User: Which surface of bacterial thioredoxin-dependent peroxiredoxin does this nanobody cover?

Target: MKPRQKTPNLELNLINDTQWSLHKQEADSFTLLIFYRGLHCPVCKKQLESVKNHLDDLTERGIHVIGISMDTEKRAKKAGEEWDIDELPIGYELSRKTAEEWGLYFSEGISDKEPELFSEPGMFLVNSDGTLYFSSVQSMPFARPSIEDVIKAVDFIKDKDYPARGEA

Starting nanobody: QVQLVESGGGLVQAGGSLRLSCAASGSISSVNTIGWYRQAPGKQREVVATSRSDGSTKYADSVKGRFTISRDNDKNTVDLQMNNLKPEDTADYYCRALQFGSYNGVPIYWGQGTQVTVSS

Structure prediction before any mutation:
Amino acid sequence: MKPRQKTPNLELNLINDTQWSLHKQEADSFTLLIFYRGLHCPVCKKQLESVKNHLDDLTERGIHVIGISMDTEKRAKKAGEEWDIDELPIGYELSRKTAEEWGLYFSEGISDKEPELFSEPGMFLVNSDGTLYFSSVQSMPFARPSIEDVIKAVDFIKDKDYPARGEA
Amino acid sequence: QVQLVESGGGLVQAGGSLRLSCAASGSISSVNTIGWYRQAPGKQREVVATSRSDGSTKYADSVKGRFTISRDNDKNTVDLQMNNLKPEDTADYYCRALQFGSYNGVPIYWGQGTQVTVSS
Repeated sequence: MKPRQKTPNLELNLINDTQWSLHKQEADSFTLLIFYRGLHCPVCKKQLESVKNHLDDLTERGIHVIGISMDTEKRAKKAGEEWDIDELPIGYELSRKTAEEWGLYFSEGISDKEPELFSEPGMFLVNSDGTLYFSSVQSMPFARPSIEDVIKAVDFIKDKDYPARGEA
Repeated sequence: QVQLVESGGGLVQAGGSLRLSCAASGSISSVNTIGWYRQAPGKQREVVATSRSDGSTKYADSVKGRFTISRDNDKNTVDLQMNNLKPEDTADYYCRALQFGSYNGVPIYWGQGTQVTVSS
């Protein structure tokens, strides 16, 4: 999937017991998708805590944000509580097929604390018309874009009317 | 849409008390988090106290034991009882509500604020 192309379908249940659909989002600028590994991941906790702390900044910029994992409902709700991130939309039970369509990597669990299979990190900005603007995908828990850097980038993009790159 | 209106601010001597009230134009029973923030002149806005829909509360360390947040779903109000006030509590106080849904992102609502001045 390349920037300026239509993104795959993405429909999820959220930890607040509502349903969520990417193509129904009416964001003034972007929908920010944050695929995370699951409840077992301390780096994911730190990332999503940082996103929660920037919610006012994201909302001011017309950005709709969601955290997404392959976790079960129970594990996702536990993350919402234990990480104090239940102010964020958190989608769960991402299917392997959908995660593959988004180009995510997968890992098998290596300890009793990990699920048998889970997706590795991904971050995407999606335009209001459903086309891809930006993607960042990691095969491991580290080296993810910071929310501060993403916000700074969005400010530049809007100020300069900067086109999506990587389209070739 | 939720509209928030703060009241109860004013001038008080150090050691005194004030009760701030946040009146909502819509039901607050459906919001995920509602709370009080403050901004002193030349400072960034900071969280003071929050109340979540499950009844849990959180407080900034600087106000623990002195401030109490309470939510009344029947009156659609969220109050902040401020005791043993200090000059450092001088600020504009704002009510903030947050409710996320299925397709409209994370709507955040702010009140216009009420000023609290604590004289020494």

Expert: It covers an acidic loop carrying Asp84, Asp86 and Glu87, the adjoining Leu88 and Pro89, and a helix face bearing Leu55, Asp56 and Thr59. It also reaches the target's His64 and parts of the stretch from Leu14 to Gln25. Numbering is sequential along each chain, with no antibody scheme.

The binder's CDR1 and CDR2 loops meet the acidic loop, while CDR3 spreads across most of the site. Every structure here, like every rise, fall or lack of change in binding, is a computational estimate rather than a measurement.

User: Call the best design so far the parent. In what direction, if any, does Y103H move binding?

Expert: Upward, by prediction. In CDR3, Tyr103 rests against target Lys24. Histidine keeps that contact, hydrogen-bonds to the backbone of target Ser21 and pairs its own backbone with that of target Glu26. The smaller ring may suit this polar edge better. Binder Trp110 also settles against target Asp56, and Y103H is carried forward.

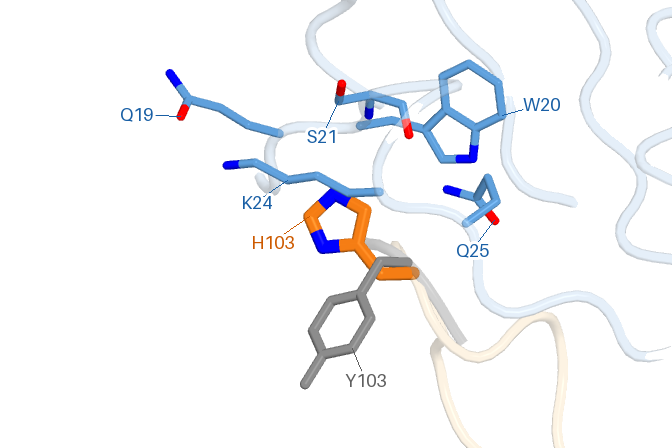
Y103H near target Ser21, Lys24 and Gln25, with the old side chain gray, the new one orange and target residues blue. The close-ups each come from a single predicted structure, whose polar contacts are dashed; the discussion ignores those that don't recur across predictions.

User: Classify the effect of H103W/G105N on affinity: enhancing, neutral or detrimental?

Expert: Strongly detrimental, as modelled. In the parent, His103 engages target Ser21, Lys24 and Glu26, and the backbone of nearby Gly105 bonds to target His64. The variant has no reliable placement on the target. Larger side chains may disturb this part of CDR3, but neither mutation can be blamed alone.

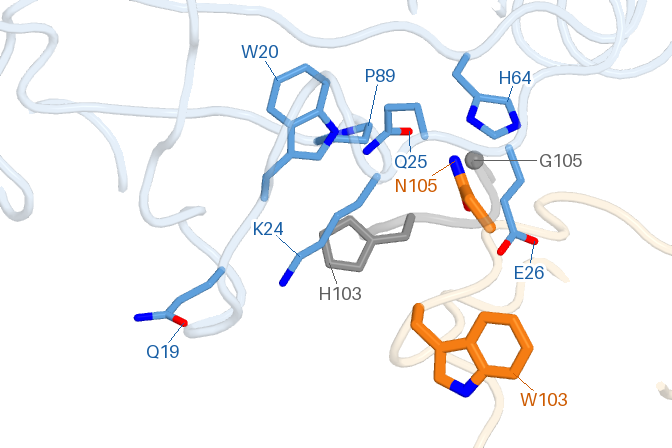
H103W/G105N laid onto the parent's pose, near target Lys24, Glu26 and His64.

User: Label F100N/S102L as a gain, a loss or neutral for binding.

Expert: A large predicted loss. In the parent's CDR3, Phe100 lies against target Asn16, and the Ser102 backbone bonds to target Trp20 and Gln25. No dependable pose emerges afterward, so removing an aromatic ring and crowding a small polar site are only possible explanations.

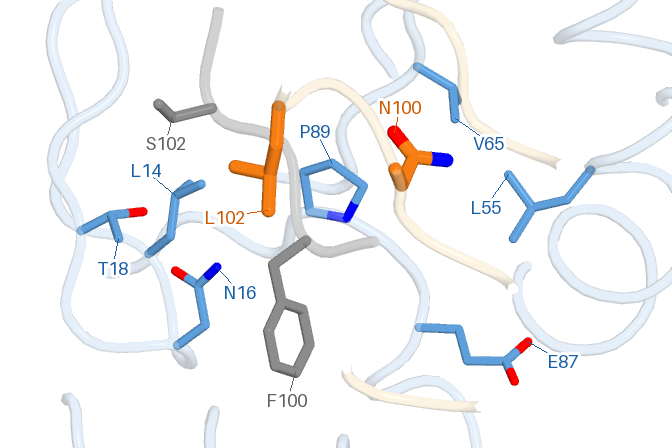
F100N/S102L overlaid on the parent's pose, near target Leu14, Asn16, Thr18 and Pro89.

User: How does S102T/G105N stack up against the parent?

Expert: Far behind it in predicted binding. Binder Ser102 and Gly105 hold the target through their backbones, and the variant's bound position is uncertain. Branched threonine and asparagine favor different backbone shapes from the residues they replace, which might put those bonds out of reach.

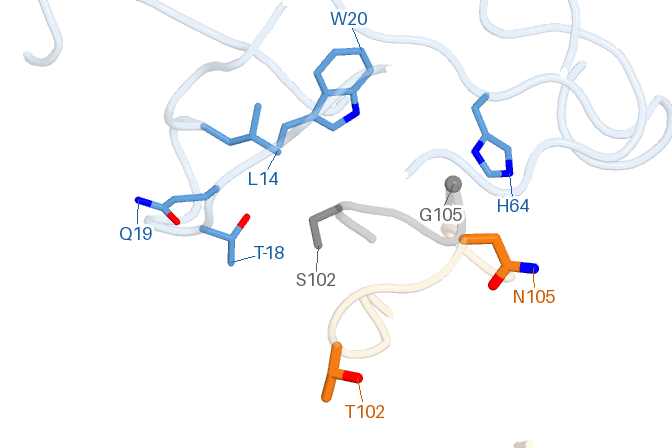
S102T/G105N laid onto the parent's pose, near target Thr18, Trp20 and His64.

User: Does binding survive R96G/I108V intact?

Expert: No, it is predicted to weaken sharply. At the base of CDR3, Arg96 forms a salt bridge with target Asp56, while Ile108 covers target Leu55, Asp56 and Thr59. Glycine removes the charge and valine shortens the nonpolar side chain. That plausibly loosens the hold on the helix, though there is no trustworthy pose to inspect.

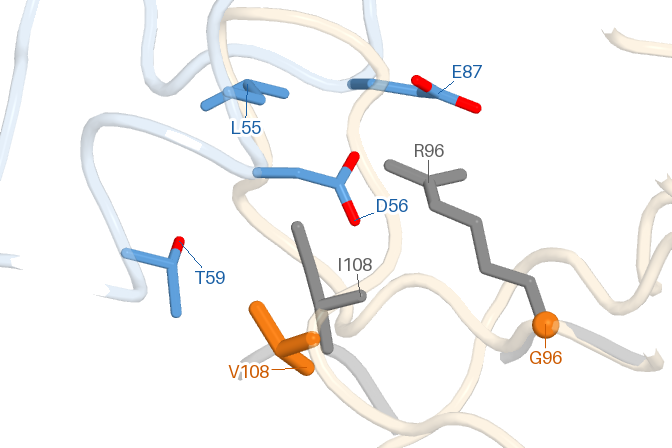
R96G/I108V overlaid on the parent's pose, near target Leu55, Asp56 and Thr59.

User: Is R96H/L98N likely to hurt the interaction?

Expert: Yes, it is expected to hurt badly, and the complex cannot be modelled with confidence. Histidine is shorter than arginine and mostly uncharged, so it is probably a poor partner for target Asp56. Asparagine also replaces CDR3's Leu98, whose nonpolar side chain leans on target Glu87.

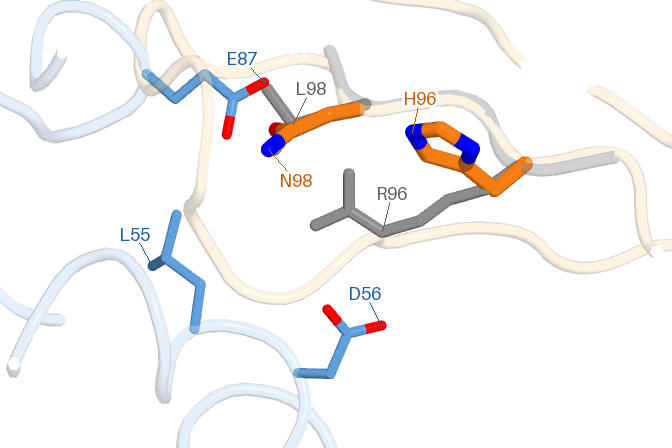
R96H/L98N laid onto the parent's pose, near target Leu55, Asp56 and Glu87.

User: Which way, if at all, does R52K/N104Q shift binding?

Expert: Upward, in the prediction. In CDR2, lysine preserves arginine's salt bridges to target Asp84 and Asp86 but sheds a close approach to the target's own Lys52, which may ease repulsion. In CDR3, Gln104 only grazes target Glu26 and His64, as asparagine does. Binder His103 gains packing against target Ser21, while binder Trp110 loses its packing against Asp56. The mutations' separate shares are unknown, and both join the parent.

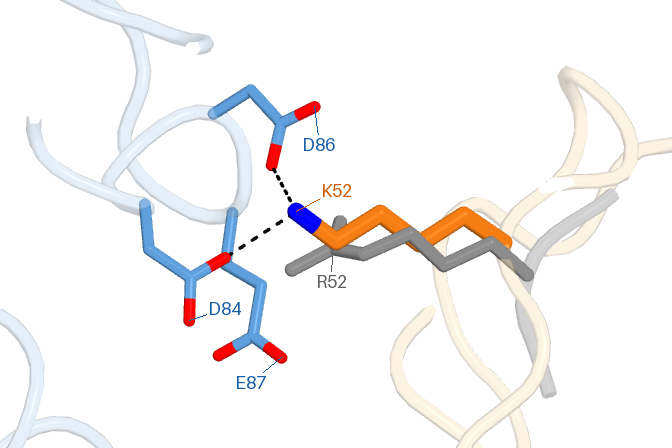
R52K beside target Asp84, Asp86 and Glu87.

User: Is T57L/G105S enhancing, neutral or detrimental?

Expert: Highly detrimental to computed affinity. Thr57 in CDR2 has no lasting contact with the target, whereas the Gly105 backbone bonds to target His64. That casts suspicion on the serine, but a double mutant without a reliable pose cannot settle it.

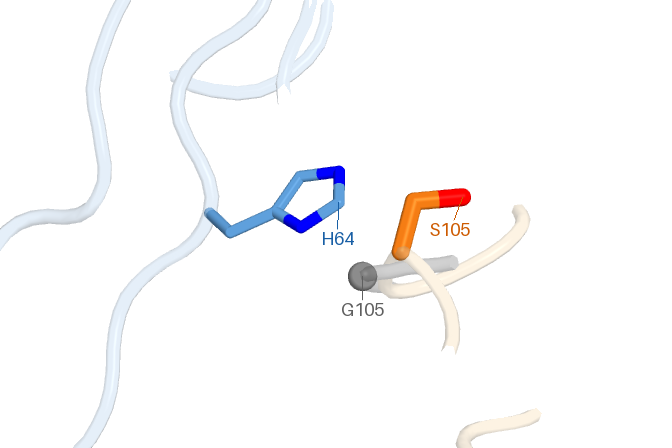
The G105S mutation beside target His64.

User: Is G105S alone a gain, a loss or neutral?

Expert: A large modelled loss, again without a credible pose. Serine alone is therefore enough to do the damage in this parent. Perhaps the loop, with its present neighbors, needs glycine's flexibility to fit against target His64.

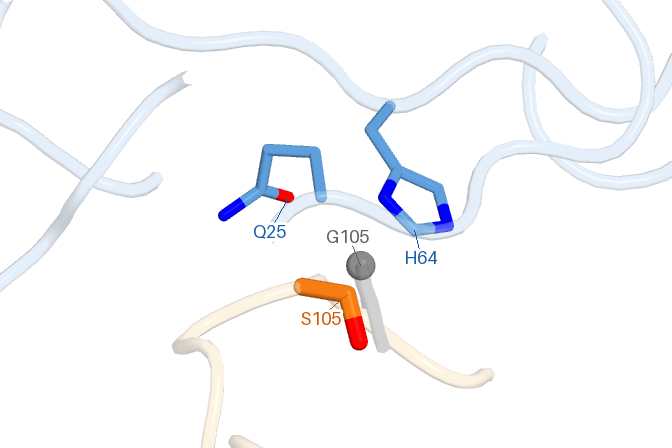
G105S near target Gln25 and His64.

User: Where does L98N/I108V stand against the parent?

Expert: Far behind on predicted binding. Binder Asn98 still touches target Glu87, but Val108 keeps only target Thr59, giving up Leu55 and Asp56. Binder Phe100 also leaves target Leu14. New contacts, including a salt bridge from binder Arg96 to Glu87, do not compensate, which suggests that covering the helix matters.

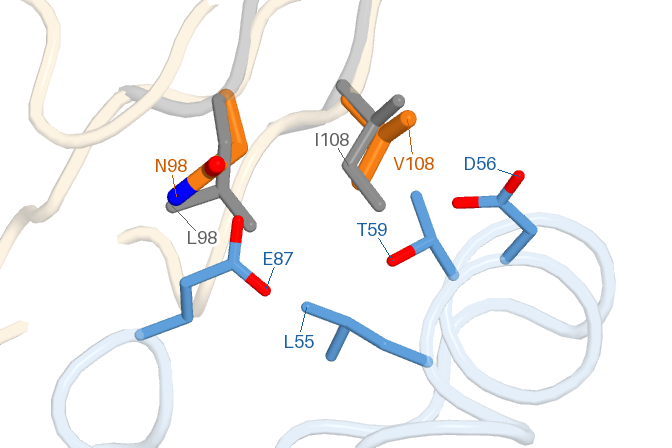
L98N/I108V near target Leu55, Asp56, Thr59 and Glu87.

User: Does binding come through L98F/I108T intact?

Expert: No, it weakens greatly in the model. Binder Phe98 keeps target Glu87 and reaches Leu55, but Thr108 trades isoleucine's packing along the helix for a hydrogen bond to target Asp56. Framework Trp110 loses its own bond to that aspartate. Lost nonpolar coverage is again a plausible cause, despite added contacts with target Thr18 and Gln25.

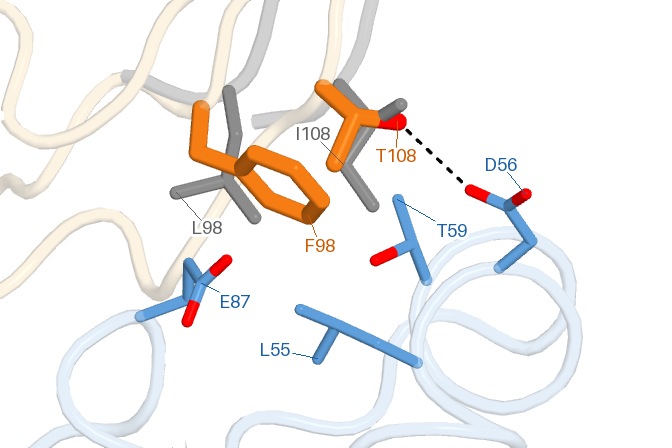
L98F/I108T near target Leu55, Asp56, Thr59 and Glu87.

User: Would D54N hurt the interaction?

Expert: No, predicted binding stays about the same. Neither aspartate nor asparagine at this CDR2 position touches the target consistently, so removing a negative charge near the acidic loop brings no evident benefit. The parent keeps Asp54.

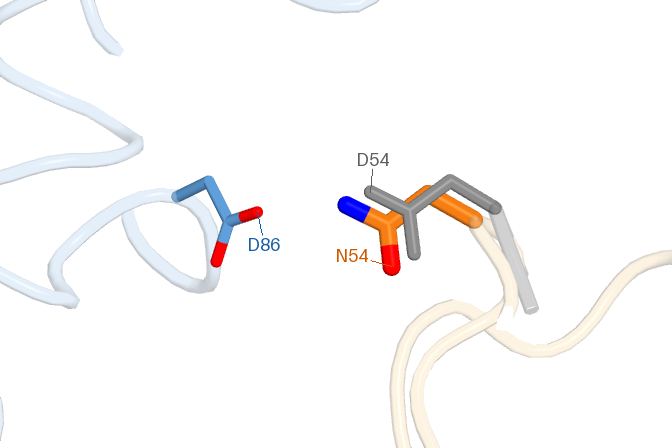
D54N near target Asp86.

User: In what direction, if any, does R96V/L98D take binding?

Expert: Steeply downward, by prediction, with no dependable pose. Valine cannot replace the salt bridge from binder Arg96 to target Asp56. Aspartate puts a negative charge where binder Leu98 meets target Glu87, so the variant probably both loses attraction and adds repulsion.

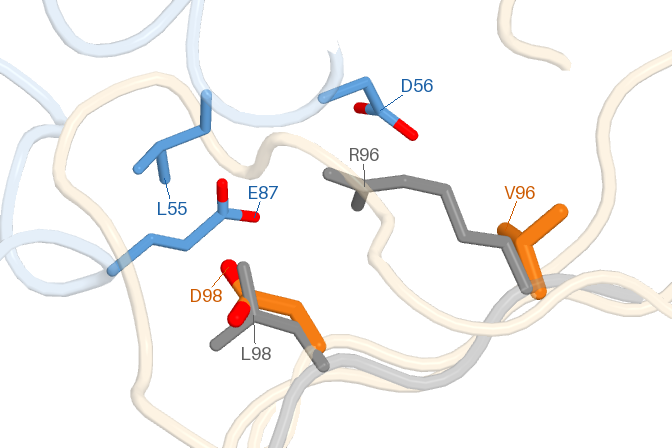
R96V/L98D overlaid on the parent's pose, near target Leu55, Asp56 and Glu87.

User: How would you classify S102Y: enhancing, neutral or detrimental?

Expert: Detrimental to modelled affinity. Binder Ser102 hydrogen-bonds to the backbone of target Gln19 and, through its own backbone, to Trp20 and Gln25. Tyrosine lies against Gln19 but retains only the Gln25 bond. Binder His103 loses target Ser21, although it and Gln104 gain contacts with target Glu26. The bulky ring seems to shift the loop away from the target's strand.

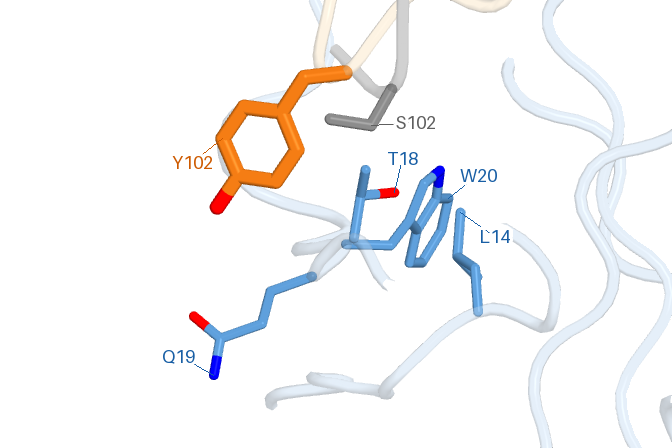
S102Y near target Leu14, Thr18, Gln19 and Trp20.

User: Gain, loss or neutral for N32H/T57L?

Expert: A predicted gain. In CDR1, Asn32 only brushes target Asp86, whereas histidine's ring sits against Asp86 and Glu87. Binder Phe100 also picks up contact with Glu87. Leu57, like threonine, makes no steady contact, so histidine is the likelier contributor, though no variant isolates it. Both mutations are carried forward.

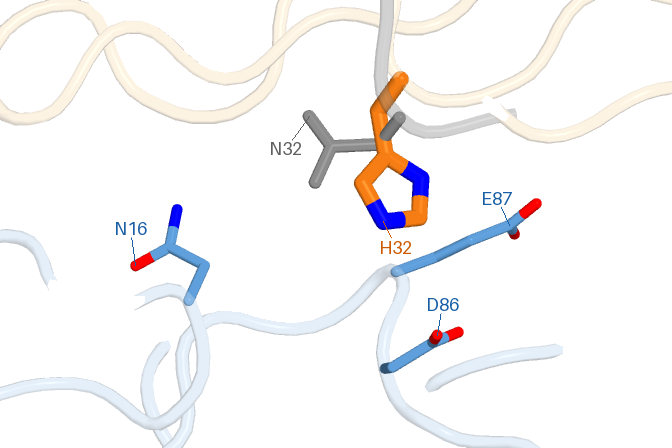
N32H near target Asn16, Asp86 and Glu87.

User: How does T33I/G105Q compare with this parent?

Expert: Far behind it in expected binding. Thr33 in CDR1 hydrogen-bonds to target Glu87, which isoleucine's side chain cannot do. Gly105 now only skims target Gln25 and His64, and glutamine adds considerable bulk there. With no reliable pose, either change could be responsible.

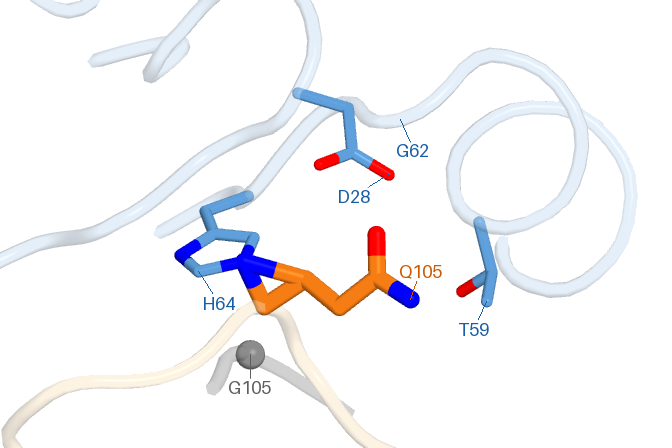
G105Q near target Asp28, Thr59, Gly62 and His64.

User: Does binding survive G105S/P107A?

Expert: Yes, and it is predicted to improve. Binder Ser105 nestles against target His64, while neither proline nor alanine at CDR3 position 107 makes steady contact. Binder Thr33, His103 and Gln104 gain contacts with target Glu87, Gln25 and Leu14, respectively. Binder Phe100 lets go of target Asn16, and Ser102 of target Gln19 and Gln25.

Since G105S alone is harmful in the earlier parent, removing the rigid proline may let the loop accommodate serine. This parent also carries N32H/T57L, however, so that remains an inference. Both new mutations are kept.

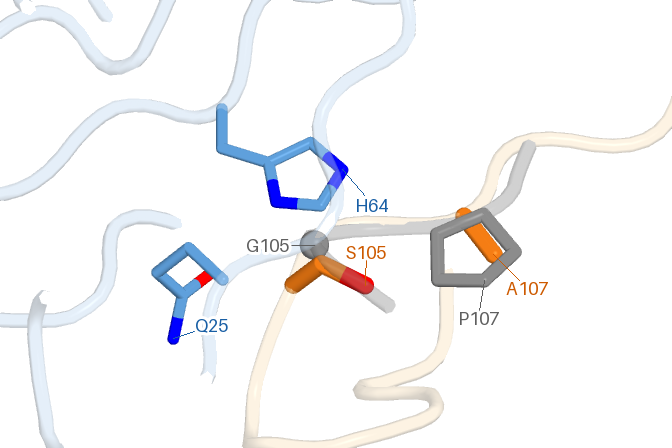
G105S/P107A near target Gln25 and His64.

User: Is L98I/F100Y likely to harm the interaction?

Expert: Yes, the prediction is weaker binding. Binder Ile98 still meets target Glu87. Tyr100 touches target Asn16 and Glu87 and hydrogen-bonds to the backbone of Asp86, Glu87 and Leu88, but gives up phenylalanine's packing against Leu88 and Pro89. Binder Thr33 also loses its hold on Glu87. The new bonds may not repay those losses and the cost of stripping water from a hydroxyl.

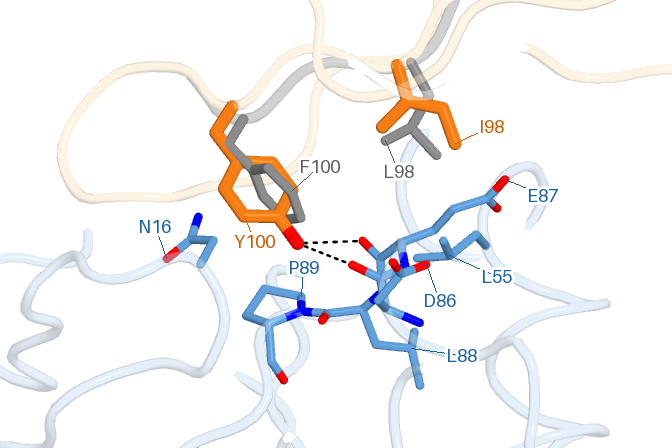
L98I/F100Y near target Asn16, Asp86, Glu87, Leu88 and Pro89.

User: Which design is best overall, and what does this target want from a binder?

Expert: The best carries N32H/R52K/T57L/Y103H/N104Q/G105S/P107A. Its predicted binding is far better than the starting nanobody's, and its interface is modelled with confidence.

Final nanobody: QVQLVESGGGLVQAGGSLRLSCAASGSISSVHTIGWYRQAPGKQREVVATSKSDGSLKYADSVKGRFTISRDNDKNTVDLQMNNLKPEDTADYYCRALQFGSHQSVAIYWGQGTQVTVSS

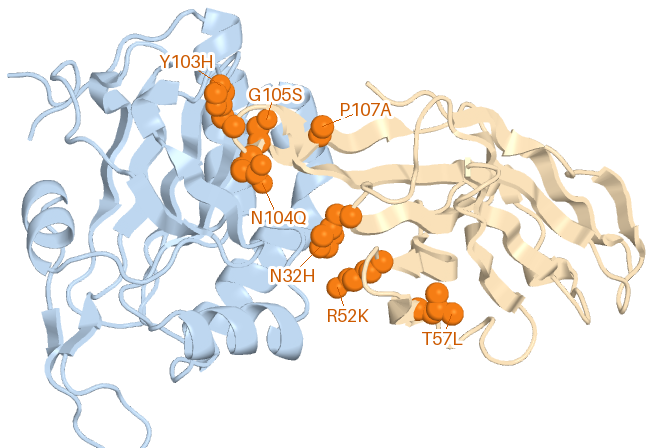
The final complex, with the target pale blue, the binder pale orange and side chains that differ from the start as orange spheres.

The predictions favor positive charges facing the target's acids: binder Lys52 at Asp84 and Asp86, Lys58 at Asp84, and Arg96 at Asp56. Around target Glu87, they favor the binder's His32 ring, Thr33 hydroxyl and nonpolar Leu98. Hydrophobic coverage comes from binder Phe100 over target Leu88 and Pro89, and from binder Val106 and Ile108 over the helix, with Trp110 bonding to target Asp56.

At the polar edge, they favor a small residue at binder position 102, histidine at 103 against target Lys24, and glutamine at 104, which finally bonds to target Asn16 and Thr18. Binder position 105 does best kept small, with serine favored only in the design that also has Ala107.

Although much of the evidence comes from paired mutations, the predictions argue against removing the binder's charge at 96, putting an acid at 98, making 100 more polar, adding bulk at 102 or 105, and shortening Ile108 or making it polar.